# Redesigning a minibinder for a SocA-like Panacea domain protein

The starting design is a helical minibinder of 64 residues that rests against its target mainly through its first two helices. The target is an antitoxin SocA-like Panacea domain-containing protein from the Parcubacteria group. All structures and binding effects described here are computed predictions, not measurements.

Target sequence: MGKPMEDYRKDIDSVLLMYSVLRRLGSGEVGTFSQRLRSQKTQYLAQTFGISPAYDFNLYFRGPYSPSLAHDLFKLRTEKVEPKVENFTPEELENRFEKAASFLKEKSIRELELITTLHWLQTVAKLPKDAASKKLRVIKESNQEETTKAEAYVEELCQL

Starting binder: NYSPEDLEEFLQFFHISVPKEQGKQLSDEEIVKIKKEFKKDPVAFAKKYSDYYEKFKAYKKALQ

Here is the predicted structure of the unmutated complex.
Amino acid sequence: MGKPMEDYRKDIDSVLLMYSVLRRLGSGEVGTFSQRLRSQKTQYLAQTFGISPAYDFNLYFRGPYSPSLAHDLFKLRTEKVEPKVENFTPEELENRFEKAASFLKEKSIRELELITTLHWLQTVAKLPKDAASKKLRVIKESNQEETTKAEAYVEELCQL
Amino acid sequence: NYSPEDLEEFLQFFHISVPKEQGKQLSDEEIVKIKKEFKKDPVAFAKKYSDYYEKFKAYKKALQ
Repeated sequence: MGKPMEDYRKDIDSVLLMYSVLRRLGSGEVGTFSQRLRSQKTQYLAQTFGISPAYDFNLYFRGPYSPSLAHDLFKLRTEKVEPKVENFTPEELENRFEKAASFLKEKSIRELELITTLHWLQTVAKLPKDAASKKLRVIKESNQEETTKAEAYVEELCQL
Repeated sequence: NYSPEDLEEFLQFFHISVPKEQGKQLSDEEIVKIKKEFKKDPVAFAKKYSDYYEKFKAYKKALQ
């Protein structure tokens, strides 16, 4: 039986799937601030690649952030829940996972912050590309090189 | 107890917490003002908003 479309609280199966995906991507820890930030950016990207249930993200000083994601990850740690490490059954989803993993590889927290902020400005705030990049430079104080790189990565994400 | 790392995390916590507690979103102008004030003197910012900083410390303790 399917979940209602308007369920604003994630069911346990969705939370466990989110956790399994984050852990496969090398994230999902919440012990340090850097770990919490990376978990947030990783989930933002995982759902953008279509391999994780969607959390609601709002824009804060360190980029898109979901308090409900933070709550769920904290609860899983407190309850000492172990992730299930499983490949996706449909090969198409497993291929998407590998693309997400490749995209995340060797990017710093700063780079992920810029990429996800710019993506959010374009896709959630619905700003035109030039306005979104201008706002990114103001609110993130990114230089030309950082901004140009983030633009290229966001173009990649928008072609998924 | 005002490490640079804790102060950066506090700024994030503050941005999340203020709309929830005041029942309204911060405007772009308020966000710019807060960021500017924080950058000028992060410790003074934390002391000015000590009620929020105490909540932040409780939040950090709950994460352990």

Binder helix 1 runs along an aromatic target loop, with L11 against target F61, H15 against Y60 and F61, and I16 against Y60 and Y65. Binder H15 and Q12 hydrogen-bond to the loop's backbone at F61 and R62, respectively, while binder E9 touches target F33 and forms a salt bridge with R36.

From helix 2, binder I31 and I34 also meet target F61. Binder K35 hydrogen-bonds to the backbone of target I139, and binder D28 and K39 pair with target K135 and E141. On helix 4, binder L63 contacts target R36, F74 and R77, and binder K60 sits near the like charge of R36.

Each variant is made from and compared with the reference, meaning the best design so far. All replacements are in the binder.

1. With L11Y, affinity for the target will probably fall sharply. Leucine on helix 1 lies against target F61, but the tyrosine variant has no reliable bound structure. The larger, more polar ring may be hard to accommodate in this setting.

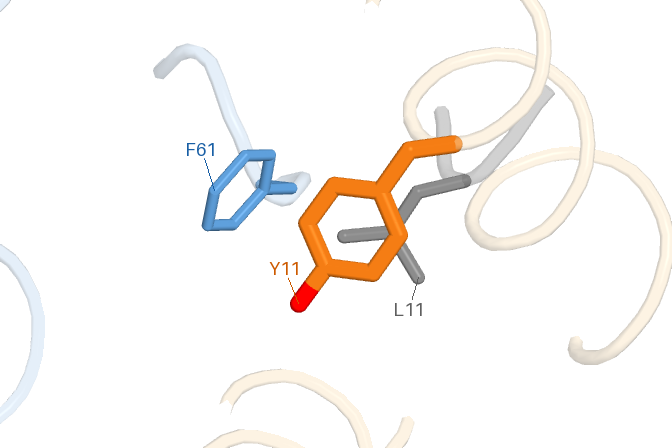
L11Y beside target F61, with the old side chain in gray, the new one in orange and the target in blue. Throughout, dashed lines are the polar contacts of just the one model drawn; the text goes by what most predictions agree on, which may be fewer bonds.

2. E9H with H15M is likely a major setback. Histidine lacks the negative charge that pairs with target R36, and methionine lacks the ring nitrogens suited to bonding with the backbone of target F61. Either loss could matter, but the variant cannot be placed with confidence.

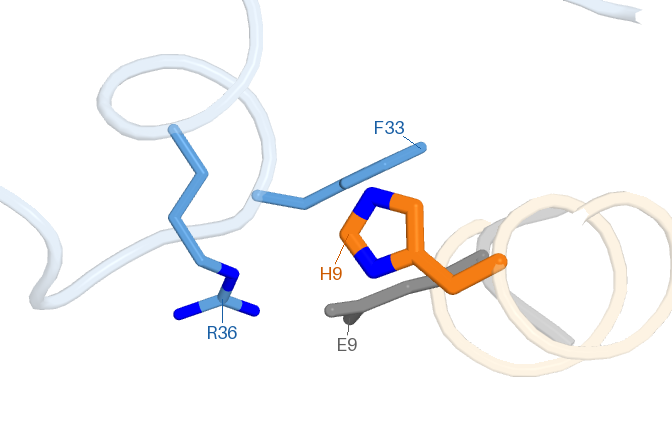
E9H near target F33 and R36, with the variant overlaid on the earlier pose.

3. The predicted binding verdict for Q12I: improved. Glutamine on helix 1 touches target R62 and hydrogen-bonds to its backbone. Isoleucine gives up that bond but nestles against target F33, R62 and Y65, suggesting that nonpolar packing is worth more here. Elsewhere, binder D28 gains packing with target K135, and binder L63 loses its bond to target R77. This variant becomes the reference.

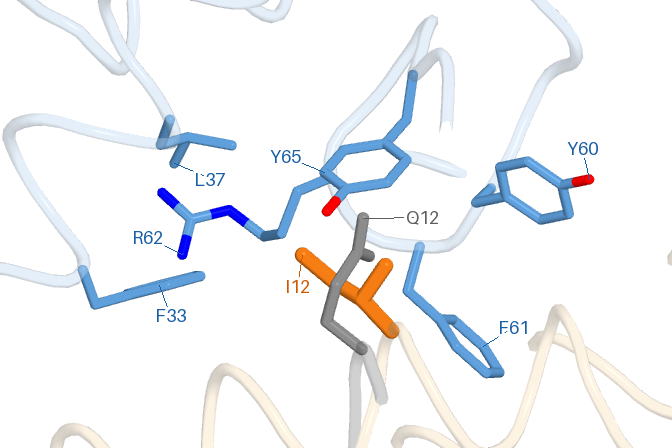
Q12I among target F33, L37, Y60, F61, R62 and Y65.

4. E5D on the binder leaves predicted binding about level with the reference. Both acidic residues, near the start of helix 1, touch target F33 and hydrogen-bond to its backbone, so the shorter one seems to do the same job. The reference keeps E5.

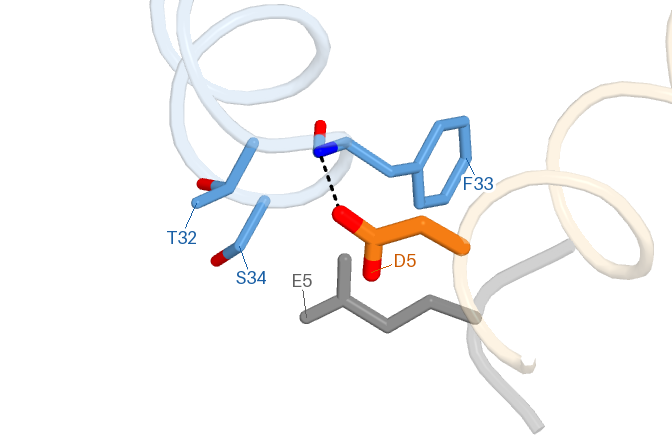
E5D beside target T32, F33 and S34.

5. If L11Y and K35R are made, binding is likely to be much poorer. Both original residues touch target F61, and K35 also bonds to the backbone of target I139. The variant gives no dependable pose to inspect, though the result resembles that of L11Y alone.

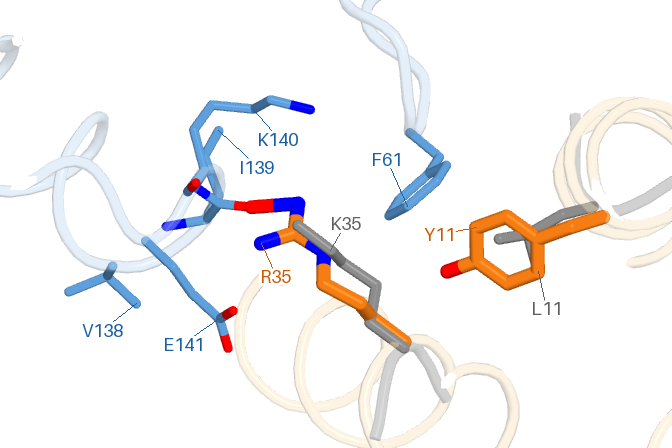
K35R and L11Y with target F61 and V138 through E141.

6. Built from the reference, the L11Y and K55R variant is predicted to be much the weaker binder. R55 on helix 4 only grazes target M1 and G2, where lysine has no lasting contact. Y11 still meets target F61, but the binder shifts: E8 gains contact with F61, while H15 and I31 lose theirs, including the H15 hydrogen bond. That disturbed grip may explain the drop.

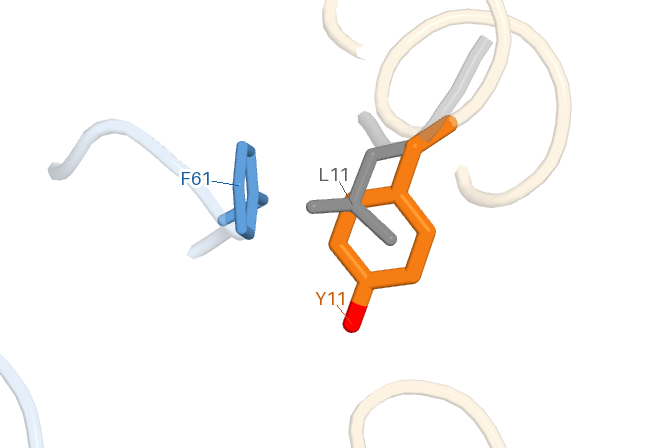
L11Y next to target F61.

7. With E5D and L11Y, affinity will probably decrease steeply. D5 touches target F33 without the backbone bond that E5 makes, and Y11 stays on target F61. The binder again shifts, pulling H15 off F61, and new contacts such as binder I16 with target P67 apparently fail to compensate.

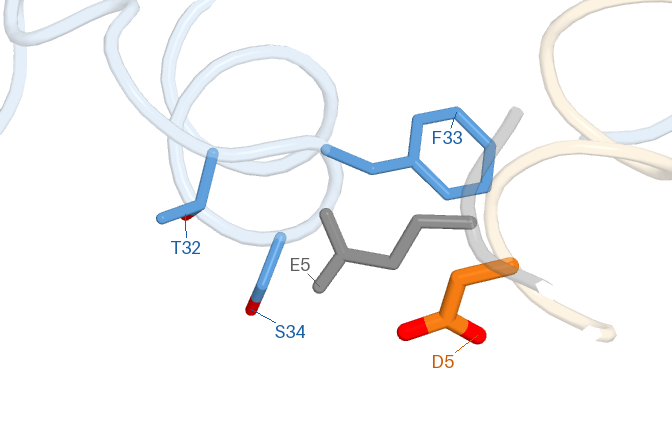
E5D alongside target T32, F33 and S34.

8. E8V with E9W is likely a large step backward. These helix 1 glutamates lie against target F33 and form salt bridges with target R62 and R36, respectively. No trustworthy pose emerges, but removing both negative charges opposite these arginines is a plausible cause.

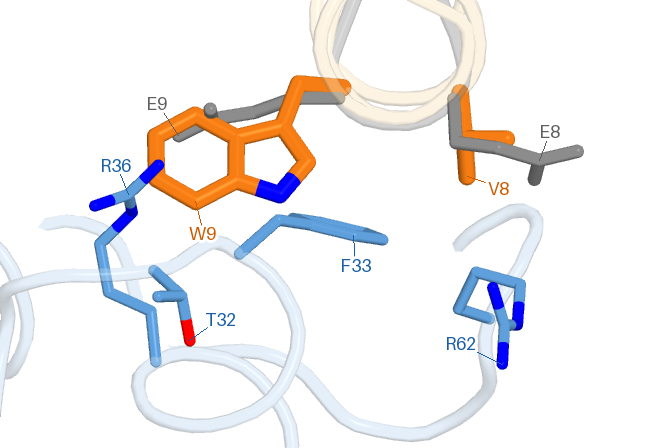
E9W and E8V near target T32, F33, R36 and R62, with the variant overlaid on the earlier pose.

9. The predicted binding verdict for K35R: steady. Arginine on helix 2 keeps lysine's contacts and adds a hydrogen bond to the backbone of target F61. It also approaches the positive charge of target K140, which may cancel the gain. The reference still carries only Q12I.

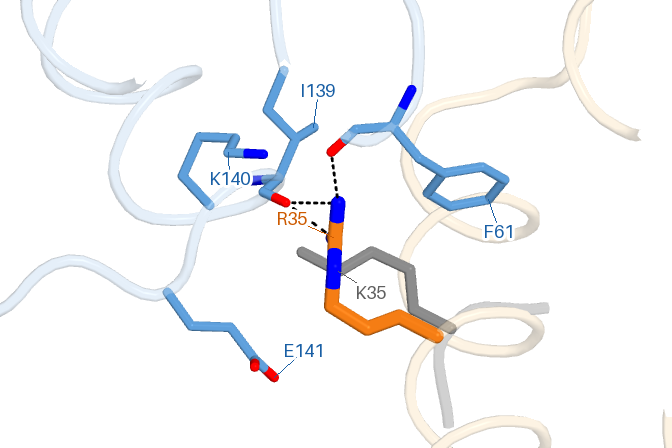
K35R with target F61, I139, K140 and E141.

10. H15F and K35Q on the binder send predicted binding far below the reference. Phenylalanine's side chain cannot hydrogen-bond to the backbone of target F61, and glutamine is shorter than the lysine that reaches target I139, as well as uncharged. The variant's placement is uncertain, so both explanations are tentative.

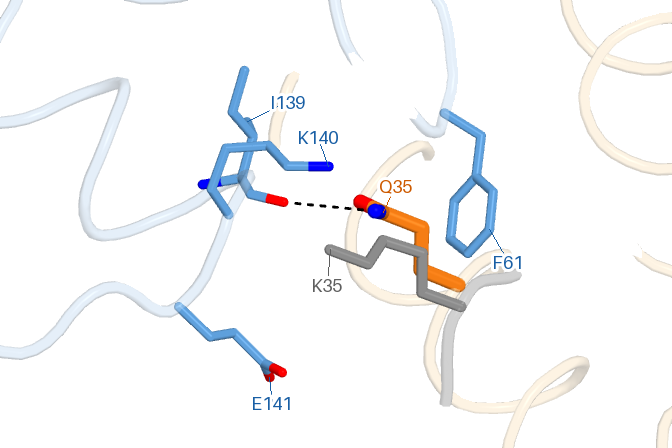
K35Q with target F61, I139, K140 and E141.

11. If L11Y alone is made on the Q12I reference, binding is likely to be poorer. Tyrosine keeps leucine's contact with target F61, but the pose moves. Binder I12 leaves target F33 and R62, and binder E8 leaves F33. These losses seem to outweigh new contacts from binder Y59 and A62 to target F74.

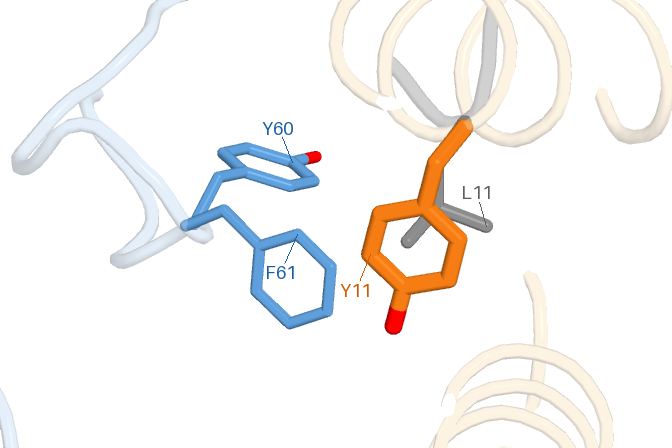
L11Y near target Y60 and F61, with the old binder overlaid on the new pose.

12. Built from the reference, the L11Y, P19V and K35R variant is predicted to be the stronger binder. Y11 holds the contact with target F61, and V19 on helix 1 reaches target Y60, where proline has no stable contact. R35 leaves F61, bonds to the backbones of target V138 and I139, and takes over the salt bridge to target E141 from binder K39. Binder I31 also gains contact with I139.

Only P19V separates this from variant 5, so it makes the difference in this combination. Proline constrains the backbone, and removing it may let the helix accommodate tyrosine. All three replacements join the reference.

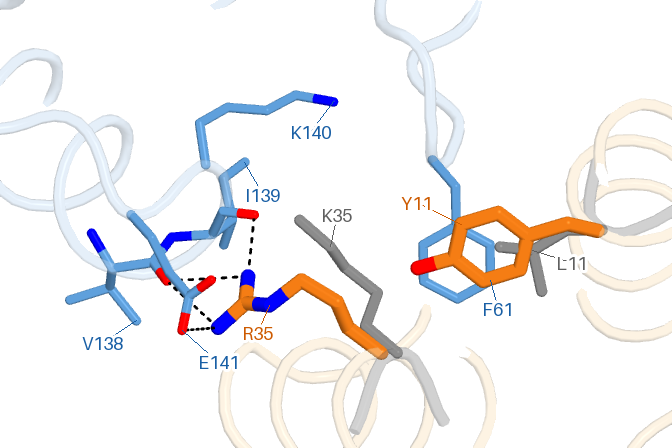
K35R and L11Y with target F61 and V138 through E141.

13. With Y11F and H15A, affinity will probably drop a long way. F11 still meets target F61, and A15 still touches target Y60 and F61, but the hydrogen bond to the F61 backbone disappears. Gains elsewhere, including a restored salt bridge from binder K39 to target E141, do not rescue it. The missing bond is a reasonable suspect, although tyrosine's hydroxyl is lost too.

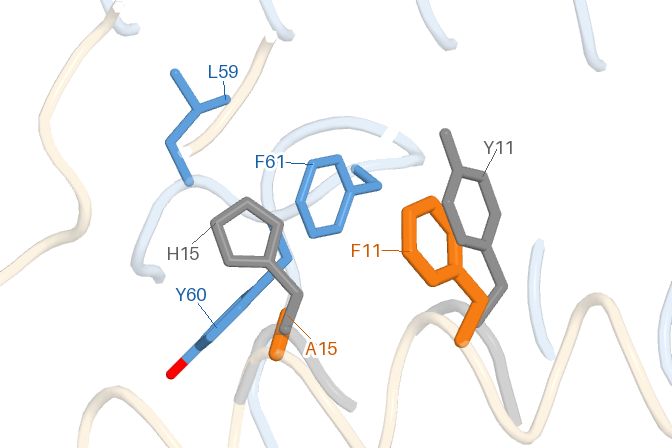
H15A and Y11F beside target L59, Y60 and F61.

14. Combining I16F, V19L and I34W is likely a severe setback. In the reference, I16 touches target Y60 and Y65, V19 touches Y60, and I34 touches target F61. Enlarging all three may crowd the loop, but there is no convincing pose to confirm it.

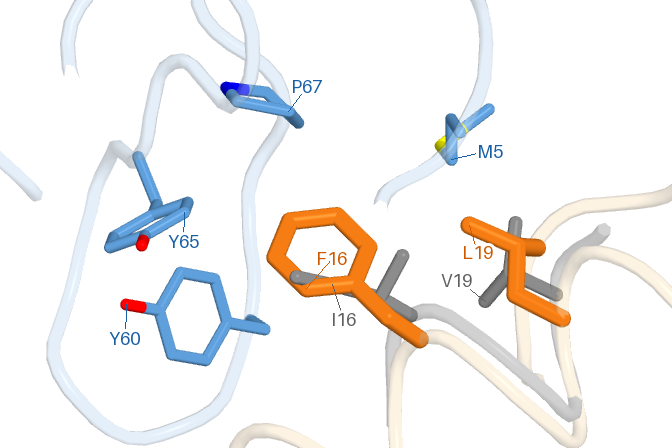
I16F and V19L with target M5, Y60, Y65 and P67.

15. The predicted binding verdict for E5D with K55R: improved. D5 keeps glutamate's contacts with target F33, and position 55 has no consistent target contact before or after, so the replaced residues' own contacts do not explain the gain. Elsewhere, binder E9 gains a hydrogen bond to target Y65, and binder L26 and L63 reach target F61 and H71, respectively. Binder K60 is no longer near target R36, and binder V19 leaves target Y60. Both replacements enter the reference.

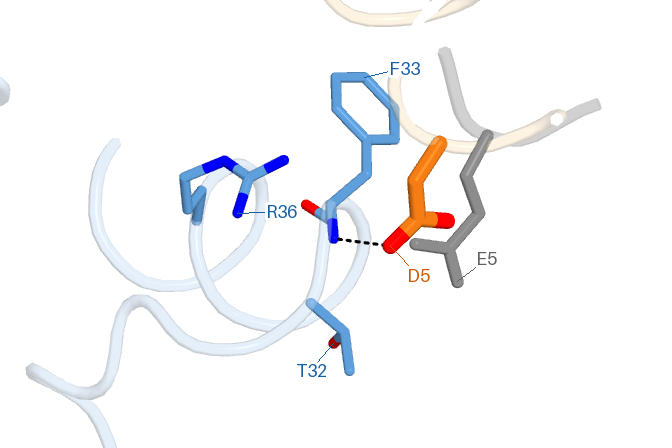
E5D beside target T32, F33 and R36.

16. I12Y and L63W on the binder put predicted binding far below the reference. Y12 adds target L37 to isoleucine's contacts. W63 on helix 4 keeps target F74 and trades target H71 for V30, R36 and R77. However, binder D5 and E8 lose their hold on target F33, suggesting that the big rings gain their contacts at the expense of the start of helix 1.

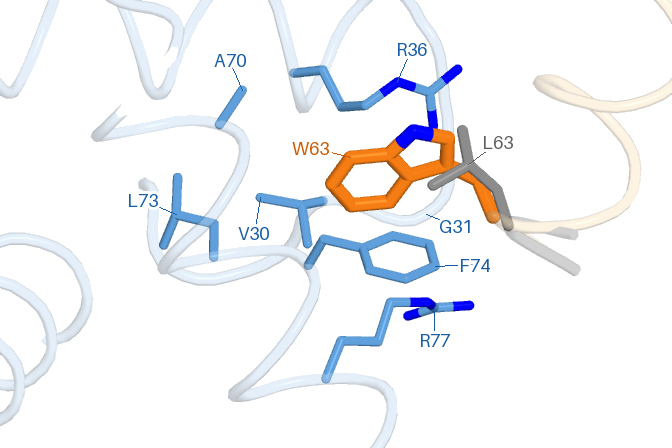
L63W among target V30, R36, F74 and R77, with the old binder overlaid on the new pose.

17. If E8R and I12F are made, binding is likely to be much poorer. E8R turns a salt bridge partner of target R62 into a like charge, and I12F adds bulk where isoleucine fits against target F33, R62 and Y65. Repulsion and crowding are both plausible, but the pose is too uncertain to tell.

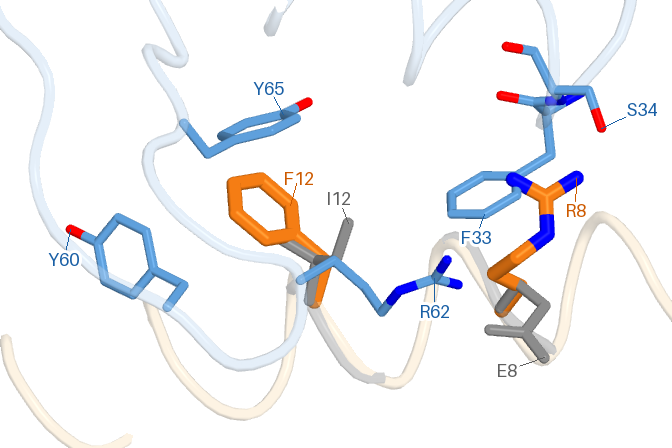
I12F and E8R near target F33, R62 and Y65, with the variant overlaid on the earlier pose.

The best design overall is variant 15, which carries E5D, L11Y, Q12I, P19V, K35R and K55R. It is predicted to bind far better than the starting design, and its interface is modelled with confidence.

Final binder: NYSPDDLEEFYIFFHISVVKEQGKQLSDEEIVKIRKEFKKDPVAFAKKYSDYYERFKAYKKALQ

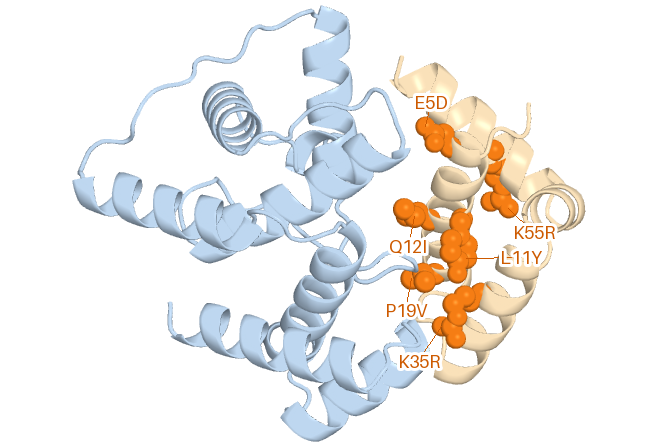
The final complex, with the target in pale blue, the binder in pale orange and side chains that differ from the start as orange spheres.

The predictions favor a binder that wraps the target's aromatic loop in close nonpolar packing. Binder Y11, L26, I31 and I34 surround target F61, binder I16 covers target Y60 and Y65, and a branched, nonpolar I12 spans target F33, R62 and Y65. Binder H15 adds a hydrogen bond to the loop's backbone, and every variant replacing it fares much worse, though always with a second replacement present.

Around this core, the predictions favor acidic binder residues at 5, 8 and 9, all against target F33, with the last two pairing with target R62 and R36. On helix 2, they favor an acid at 28 facing target K135 and basic residues at 35 and 39 facing target E141. Binder L63 supplies nonpolar contact with target H71 and F74.

They argue against combinations that remove the helix 1 acids or add bulky rings at binder positions 12, 16, 34 and 63. Tyrosine at binder position 11 depends on its context: it is favored only alongside both P19V and K35R, and is best avoided while proline remains at 19.